Swapping side chains on a nanobody against arsenate reductase

The target is arsenate reductase from a Paracoccaceae bacterium: MRIYGLKNCDKCRKAKQNYGLNEIIDVRESPLDDTFMEQVIAQFGDSLINRSSTTWRGLSDDQRAQDIVSLLRAYPALMKRPLIQHDDGSLTVGQIGA

The starting nanobody, numbered sequentially rather than by an antibody scheme: EVQLVESGGGLVQPGGSLRLSCTTSTSLYSFDIMGWYRQAPGKQRELVASIFYGGITNYADSMKGRFTISRDNARNTVFLEMNNLTTEDTAVYYCNAALDVSDDRHAEYWGQGTQVTVSS

Modelled complex:
Amino acid sequence: MRIYGLKNCDKCRKAKQNYGLNEIIDVRESPLDDTFMEQVIAQFGDSLINRSSTTWRGLSDDQRAQDIVSLLRAYPALMKRPLIQHDDGSLTVGQIGA
Amino acid sequence: EVQLVESGGGLVQPGGSLRLSCTTSTSLYSFDIMGWYRQAPGKQRELVASIFYGGITNYADSMKGRFTISRDNARNTVFLEMNNLTTEDTAVYYCNAALDVSDDRHAEYWGQGTQVTVSS
């Protein structure tokens, strides 16, 4: 099981604790590789972008119009979190395991 | 507690330059976005420039080409370099920093402001 998100995110920390894991993979420091990014986008699509975030509100209209891959590569904090890869290979976004 | 402290304001002649500094009490890597805002008398506070965690910058249209936002992560400091100043740039300038504590919780911090006055 792996948790992807931000180390300073409260939900990511709660999920790490609830699942008993050693770390959060911080996507600003360890970007998702291209294959995994394609997999995540194929499942979640546009819903992966947090349009309520401080980062989103700081973008210009032109920046917001970019495709999802470009947005997540330039602004990793837009990714809804935690992104969890479960032991059976399934993916969830936003579940904290409580 | 997060604290932002602006400095570098003052009186300058038209056409002159100033460099504003904003020092934070925590690492700049704690924030998703930092920026400079300004408020002239009788006007609403407006964005001047912002810098994202990854280093991408945005500028208000009227500031493009004259102002530069930059940062020194080692000194926890964000800068606004202002060139070719006019009387229309007279305002209190505020440093701002924000982050998403979670996908539905946000934190935002403001400095006390530093006065910039452009006058002959």

Every structure here is modelled, and every verdict on binding is a prediction drawn from those models, not a measurement.

Q: What does D32N+A98S do to the starting nanobody, our first parent?

A: Predicted binding is weaker, so the parent stays. In CDR1, Asp32 forms a salt bridge with target Arg28, which neutral Asn reduces to a hydrogen bond. In CDR3, Ser98 rests against target Thr54 as Ala did, while binder Asp103 trades its salt bridge from target Lys11 to Arg81. Losing the charge at 32 is a plausible cost.

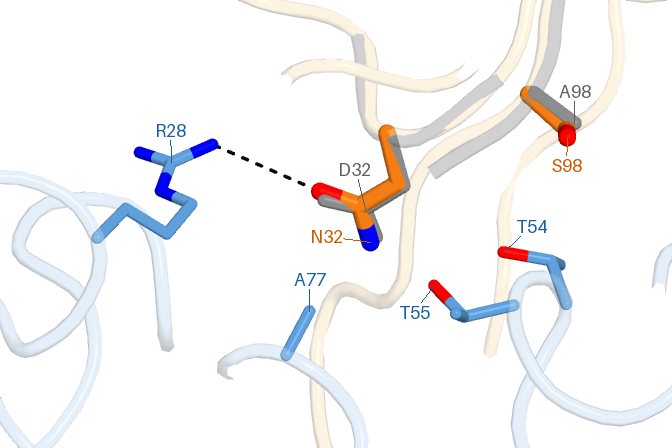
D32N+A98S near target Arg28 and Thr54, with old side chains gray, new ones orange and target residues blue. Throughout, dashed lines are the polar contacts of just the one model drawn; the text goes by what most predictions agree on, which may be fewer bonds.

Q: How does F52L+D100Y fare?

A: It is predicted to bind far worse and is dropped. The parent's Phe52, in CDR2, lies against target Thr55, Gly58, Leu59 and Tyr75, while Asp100, in CDR3, hydrogen-bonds to target Thr54 and Arg81. Leu is smaller than Phe and Tyr much bulkier than Asp, but the modelled placement is too uncertain to show which matters.

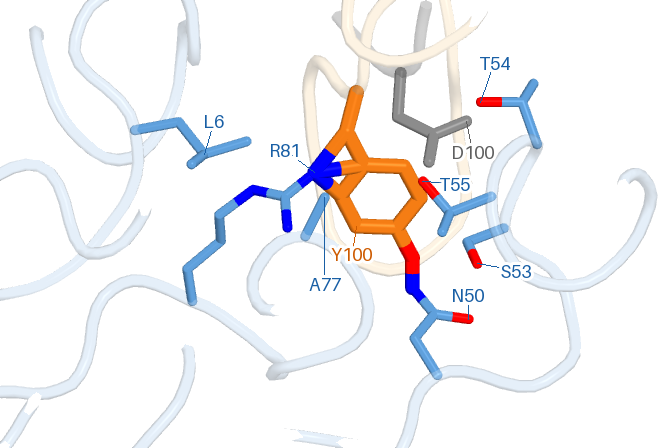
D100Y beside target Ser53, Thr54 and Arg81.

Q: What about F52V+D103T?

A: Predicted binding is again much weaker, and the parent stands. Val52 reaches only target Tyr75, apparently too short to cover the ring's patch. Thr103 gives up both the salt bridge to target Lys11 and a backbone hydrogen bond to Asn50, so either swap could be responsible.

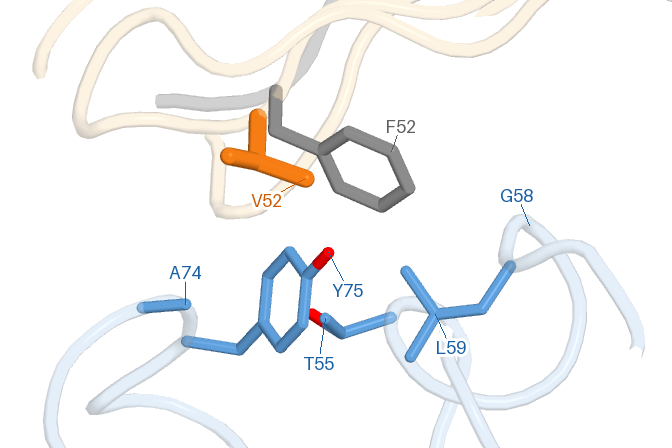
F52V with target Thr55, Gly58, Leu59 and Tyr75.

Q: What follows from Y53F+D104E?

A: Predicted binding is about the same, and neither swap is kept. Phe53 leans on target Arg28 as Tyr did, suggesting that the ring matters more than its hydroxyl. The longer Glu104 forms a salt bridge with target Lys11, but binder Asp103 loses its own, which may cancel the gain.

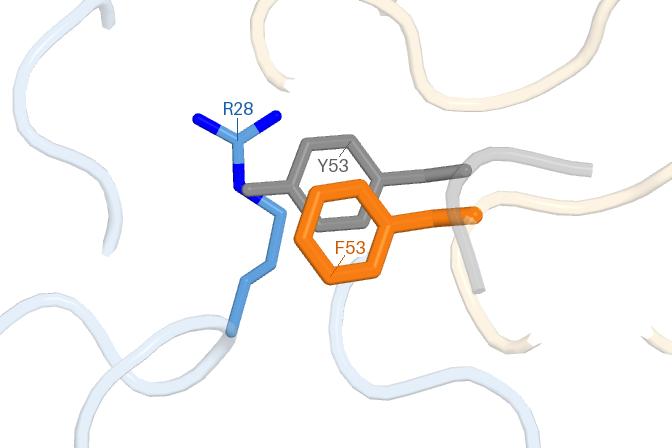
Y53F next to target Arg28.

Q: How does S30D+D103N compare?

A: This design is predicted to bind better and becomes the parent. Where Ser30 only grazed target Asn8, Asp30 hydrogen-bonds to it through the binder's backbone. Asn103 gives up the salt bridge to target Lys11 but keeps the bond to Asn50, meets Lys80 and hydrogen-bonds to the backbone of Arg81. An amide can donate hydrogen bonds as a carboxylate cannot, which may suit this spot.

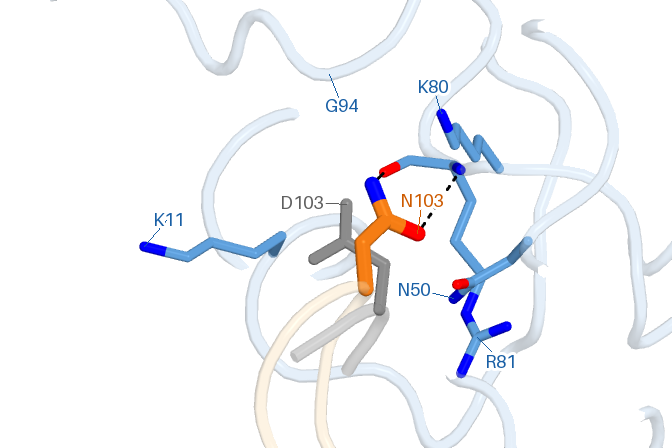
D103N among target Lys11, Asn50, Lys80 and Arg81.

Q: What happens with A98G+N103D?

A: Predicted binding becomes far weaker, so both are discarded. Gly98 lacks the methyl that touched target Thr54 and may loosen CDR3. Asp103 loses the contacts with target Lys80 and Arg81, and binder Asn58 lets go of target Gln63. This fits a preference for Asn103, though the glycine clouds the comparison.

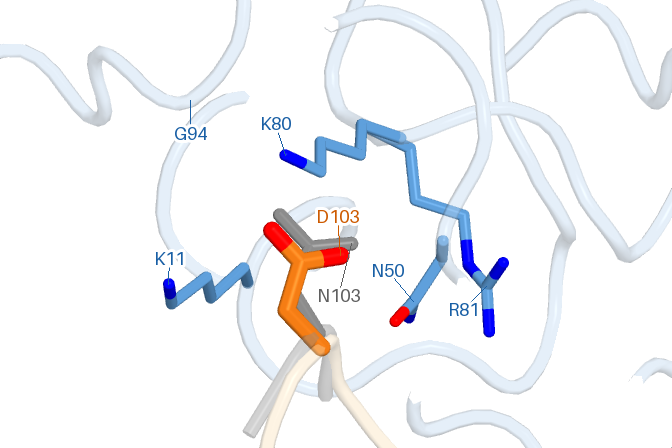
N103D with target Asn50, Lys80 and Arg81.

Q: What is the effect of Y53W+N58D, both in CDR2?

A: The pair is predicted to bind worse and is set aside. Trp53 still lies against target Arg28. Asn58 hydrogen-bonded to target Gln63 and the backbone of Gly58, whereas Asp58 bonds to Ser60 instead, and binder Asp30 loses its link to target Asn8. The original amide bonds may be worth more than their replacements.

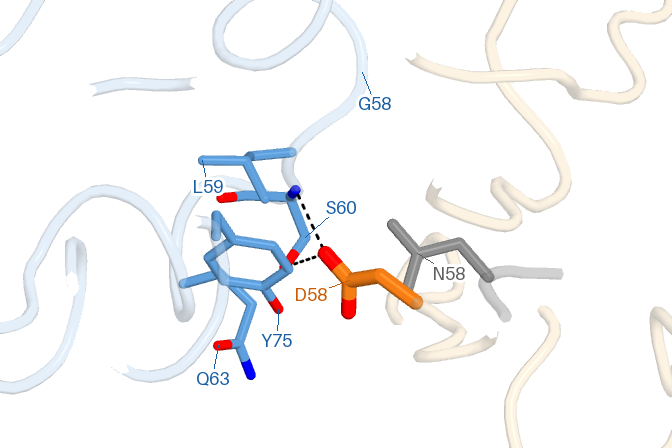
N58D near target Gly58, Ser60 and Gln63.

Q: Where does Y29E+F52I lead?

A: To weaker predicted binding, leaving the parent unchanged. Binder position 29 hardly meets the target as either Tyr or Glu. Ile52 retains only target Tyr75, as Val did, and binder Val101 slips off target Asp10. A branched hydrophobic side chain seems a poor substitute for the flat ring.

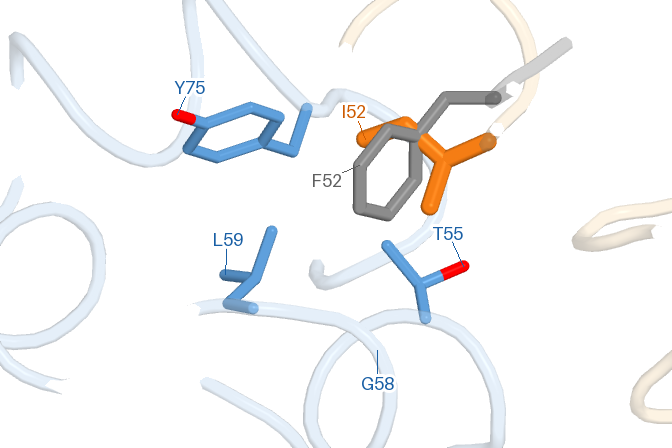
F52I facing target Thr55, Gly58, Leu59 and Tyr75.

Q: How does the parent take I56M+S102Y?

A: The result is predicted to bind much worse and is not kept. In CDR2, Met56 preserves Ile's contact with target Tyr75. In CDR3, Tyr102 sits against target Asp10, whereas Ser touched Lys11. Binder Arg105 loses its salt bridge to target Asp10, and binder Asn58 and Asn103 also lose contacts, perhaps because the bulky ring disturbs the fit.

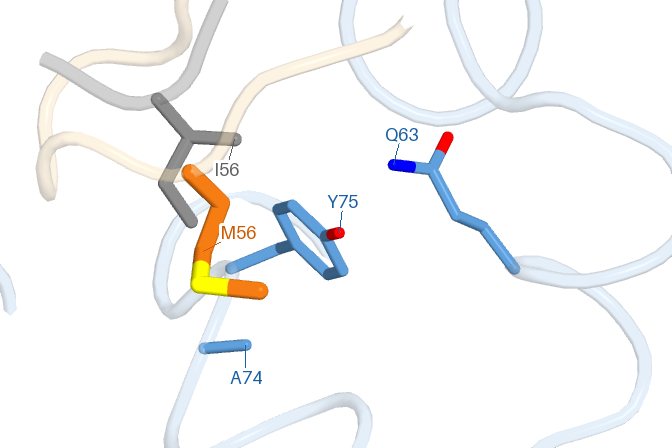
I56M beside target Ala74 and Tyr75.

Q: What does Y29R+S102K bring?

A: Predicted binding is stronger, making this the new parent. Arg29 forms a salt bridge with target Glu29, which Tyr could not do, and Lys102 moves from target Lys11 to Asp10. Both put positive charge near an acid, a likely benefit. Binder Leu99 and His106 also gain hydrogen bonds to target Thr54, although binder Asp30 loses its bond to target Asn8.

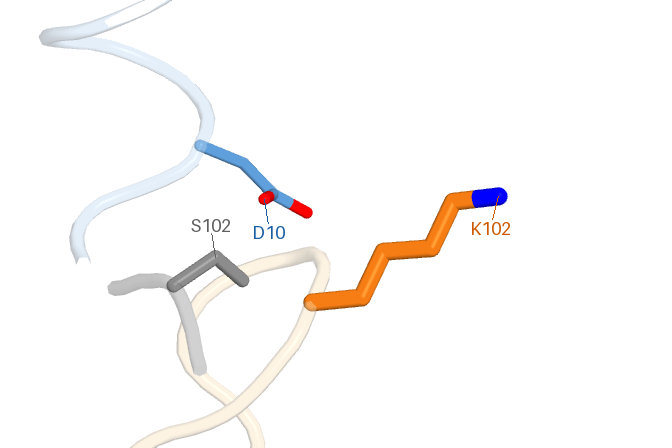
S102K near target Asp10, with the old binder overlaid on the new pose.

Q: What comes of D30E+D100G?

A: Much weaker predicted binding, so the parent holds. Glu30 regains the backbone bond to target Asn8. Gly100, however, has only a backbone bond to target Ser53, where Asp hydrogen-bonded to Thr54 and formed a salt bridge with Arg81. The nanobody shifts, and its Leu99 and His106 lose their bonds to target Thr54, suggesting that Asp100 anchors the loop.

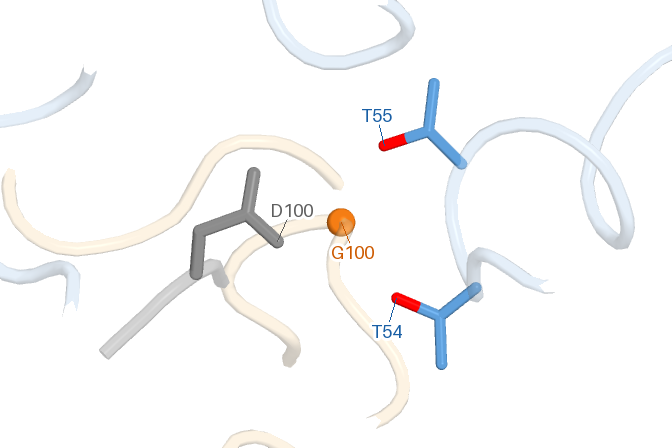
D100G by target Thr54 and Thr55, with the old binder superimposed on the new pose.

Q: How does L99Q+A107E, in CDR3, turn out?

A: It is predicted to bind better and takes over as parent. The contacts do not explain why. Gln99 loses Leu's backbone bond to target Thr54, Glu107 has no lasting partner where Ala brushed that threonine, and binder Asp100 loses a hydrogen bond to it. Binder Val101 does gain contact with target Asn8.

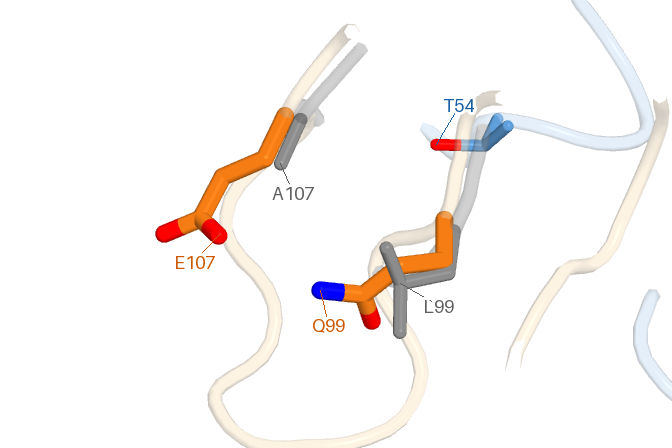
L99Q+A107E around target Thr54.

Q: What does K102G+H106Y do?

A: Predicted binding is far weaker, and both swaps are dropped. The backbone of Lys102 was hydrogen-bonded to that of target Asp10, a link missing with the more flexible Gly. Tyr106 still touches target Thr54 and Arg57 but lacks histidine's hydrogen bond to Thr54. Binder Asp100 also loses a backbone bond to that threonine, so the loop may be less well seated.

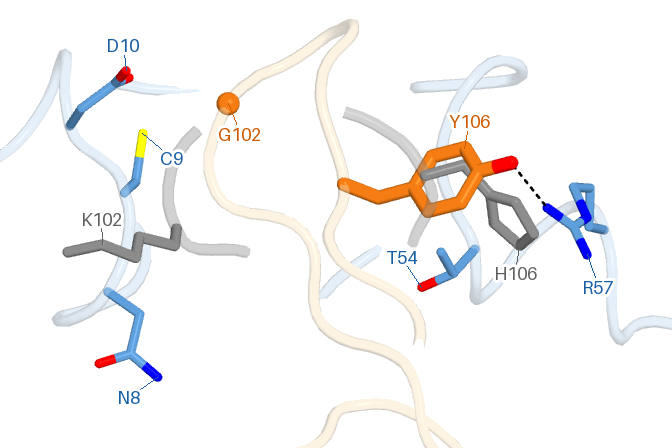
K102G+H106Y with target Asp10, Thr54 and Arg57.

Q: And F52L+A98L?

A: This variant is predicted to bind far worse, so the parent remains. The model finds no dependable placement for it. Leu52 removes the ring from the patch by target Tyr75, and Leu98 adds bulk where Ala sat near target Thr54. Either could spoil the fit.

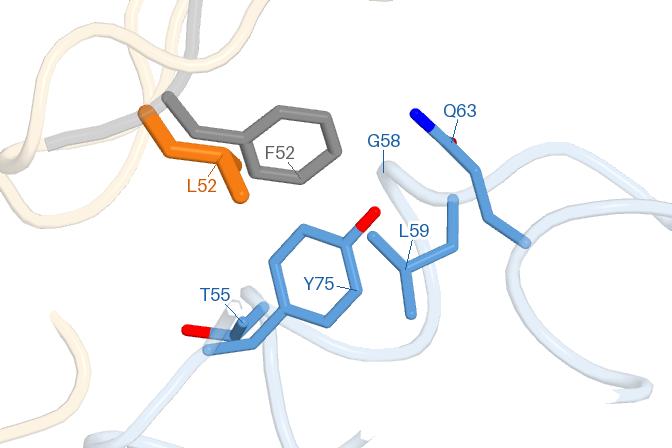
F52L amid target Thr55, Gly58, Leu59 and Tyr75.

Q: What is the verdict on K102S+H106R?

A: Predicted binding is much weaker, and neither is carried forward. Ser102 returns to target Lys11, losing the backbone bond to Asp10. Arg106 forfeits the hydrogen bond to target Thr54 and brings positive charge close to Arg57, probably causing repulsion. Binder Asp100 also loses its salt bridge with target Arg81.

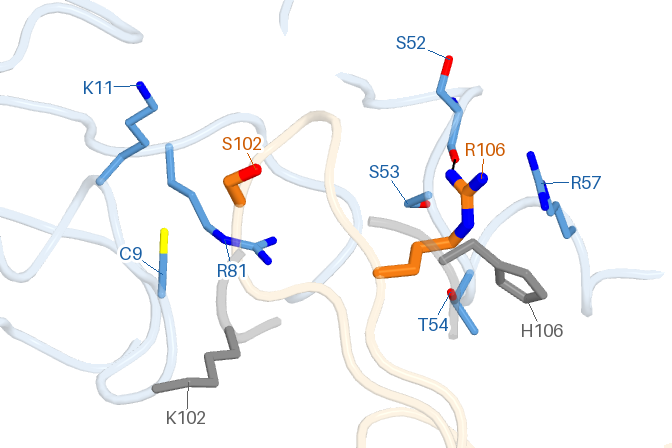
K102S+H106R near target Lys11, Thr54 and Arg57.

Q: How does F52Y+Y53F perform?

A: It is predicted to bind much worse and is discarded. No trustworthy pose emerges. Y53F was part of a neutral pair earlier, so suspicion falls on Tyr52, whose hydroxyl may not fit the patch between target Thr55 and Tyr75.

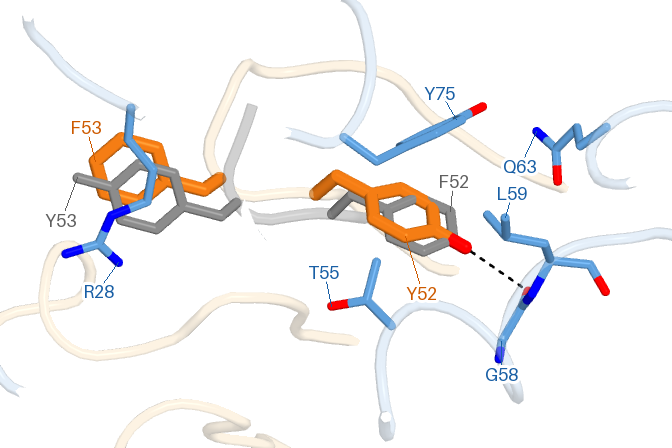
F52Y+Y53F with target Arg28, Thr55, Leu59 and Tyr75.

Q: What about D32V+F52Y?

A: Predicted binding is far weaker, and the parent stays. Val32 replaces an acid now resting against target Thr54, and Tyr52 again adds a hydroxyl to the ring. The pose is unreliable, as in the previous round, which points toward the shared Tyr52 without isolating it.

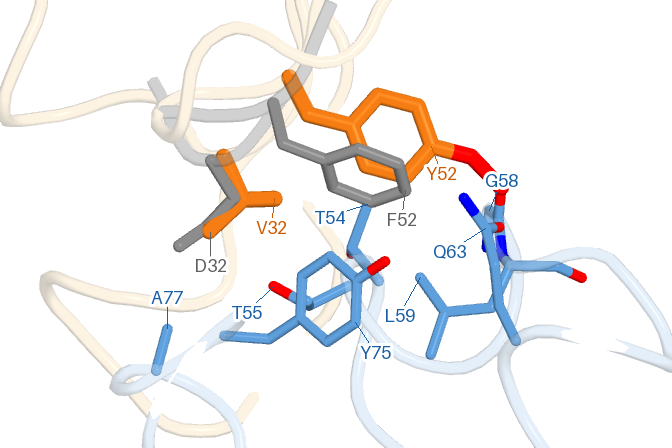
D32V+F52Y beside target Thr54, Thr55 and Tyr75.

Q: What results from I33Q+D100G?

A: A design predicted to bind far worse, which is not kept. In CDR1, Gln33 replaces an Ile that only skims target Thr54 and Gly58. Gly100 removes the carboxylate that engaged target Thr54 and Arg81. The model cannot place this nanobody with confidence, consistent with an anchoring role for Asp100.

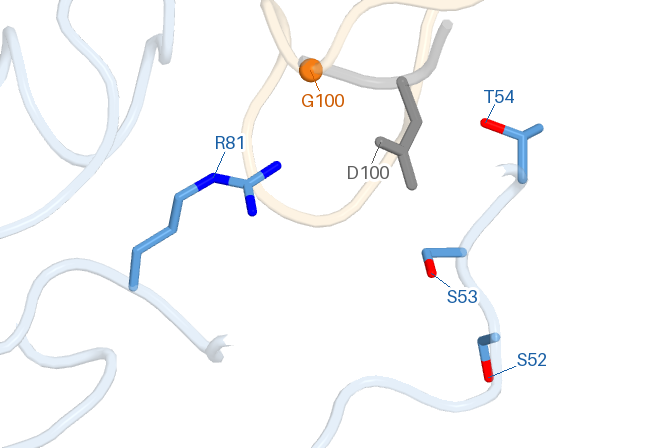
D100G next to target Ser53, Thr54 and Arg81.

The best design overall carries S30D+D103N, Y29R+S102K and L99Q+A107E. It is predicted to bind far better than the start, with a confidently modelled interface.

Its sequence is: EVQLVESGGGLVQPGGSLRLSCTTSTSLRDFDIMGWYRQAPGKQRELVASIFYGGITNYADSMKGRFTISRDNARNTVFLEMNNLTTEDTAVYYCNAAQDVKNDRHEEYWGQGTQVTVSS

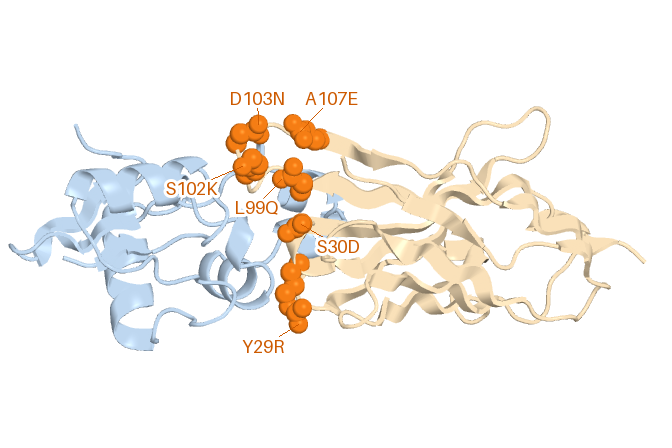
The final complex, with the target pale blue, the binder pale orange and side chains changed from the start as orange spheres.

What does this target want from a binder? Because swaps came in pairs, single-position preferences are inferences. The predictions most consistently favor Phe52 over the patch formed by target Thr55, Gly58, Leu59 and Tyr75, and Asp100 engaging target Thr54 and Arg81. Around the first, they favor a ring at binder position 53 against target Arg28, hydrophobic Ile56 against target Ala74 and Tyr75, and Asn58 hydrogen-bonding to target Gly58 and Gln63.

Elsewhere in CDR3, they favor small Ala98, Lys102 by target Asp10, neutral Asn103, and His106 hydrogen-bonding to target Thr54. In the best model, binder Val101 also lies against target Leu6, Asn8 and Cys9, and binder Asp104 pairs with target Arg81. Arg29, Asp30, Gln99 and Glu107 belong to favored pairs, but their own contributions are unclear.

The predictions argue against aliphatic residues or Tyr at 52, against giving up Asp at 32 or 100, against Gly at 98 or 102, and against placing an arginine beside target Arg57.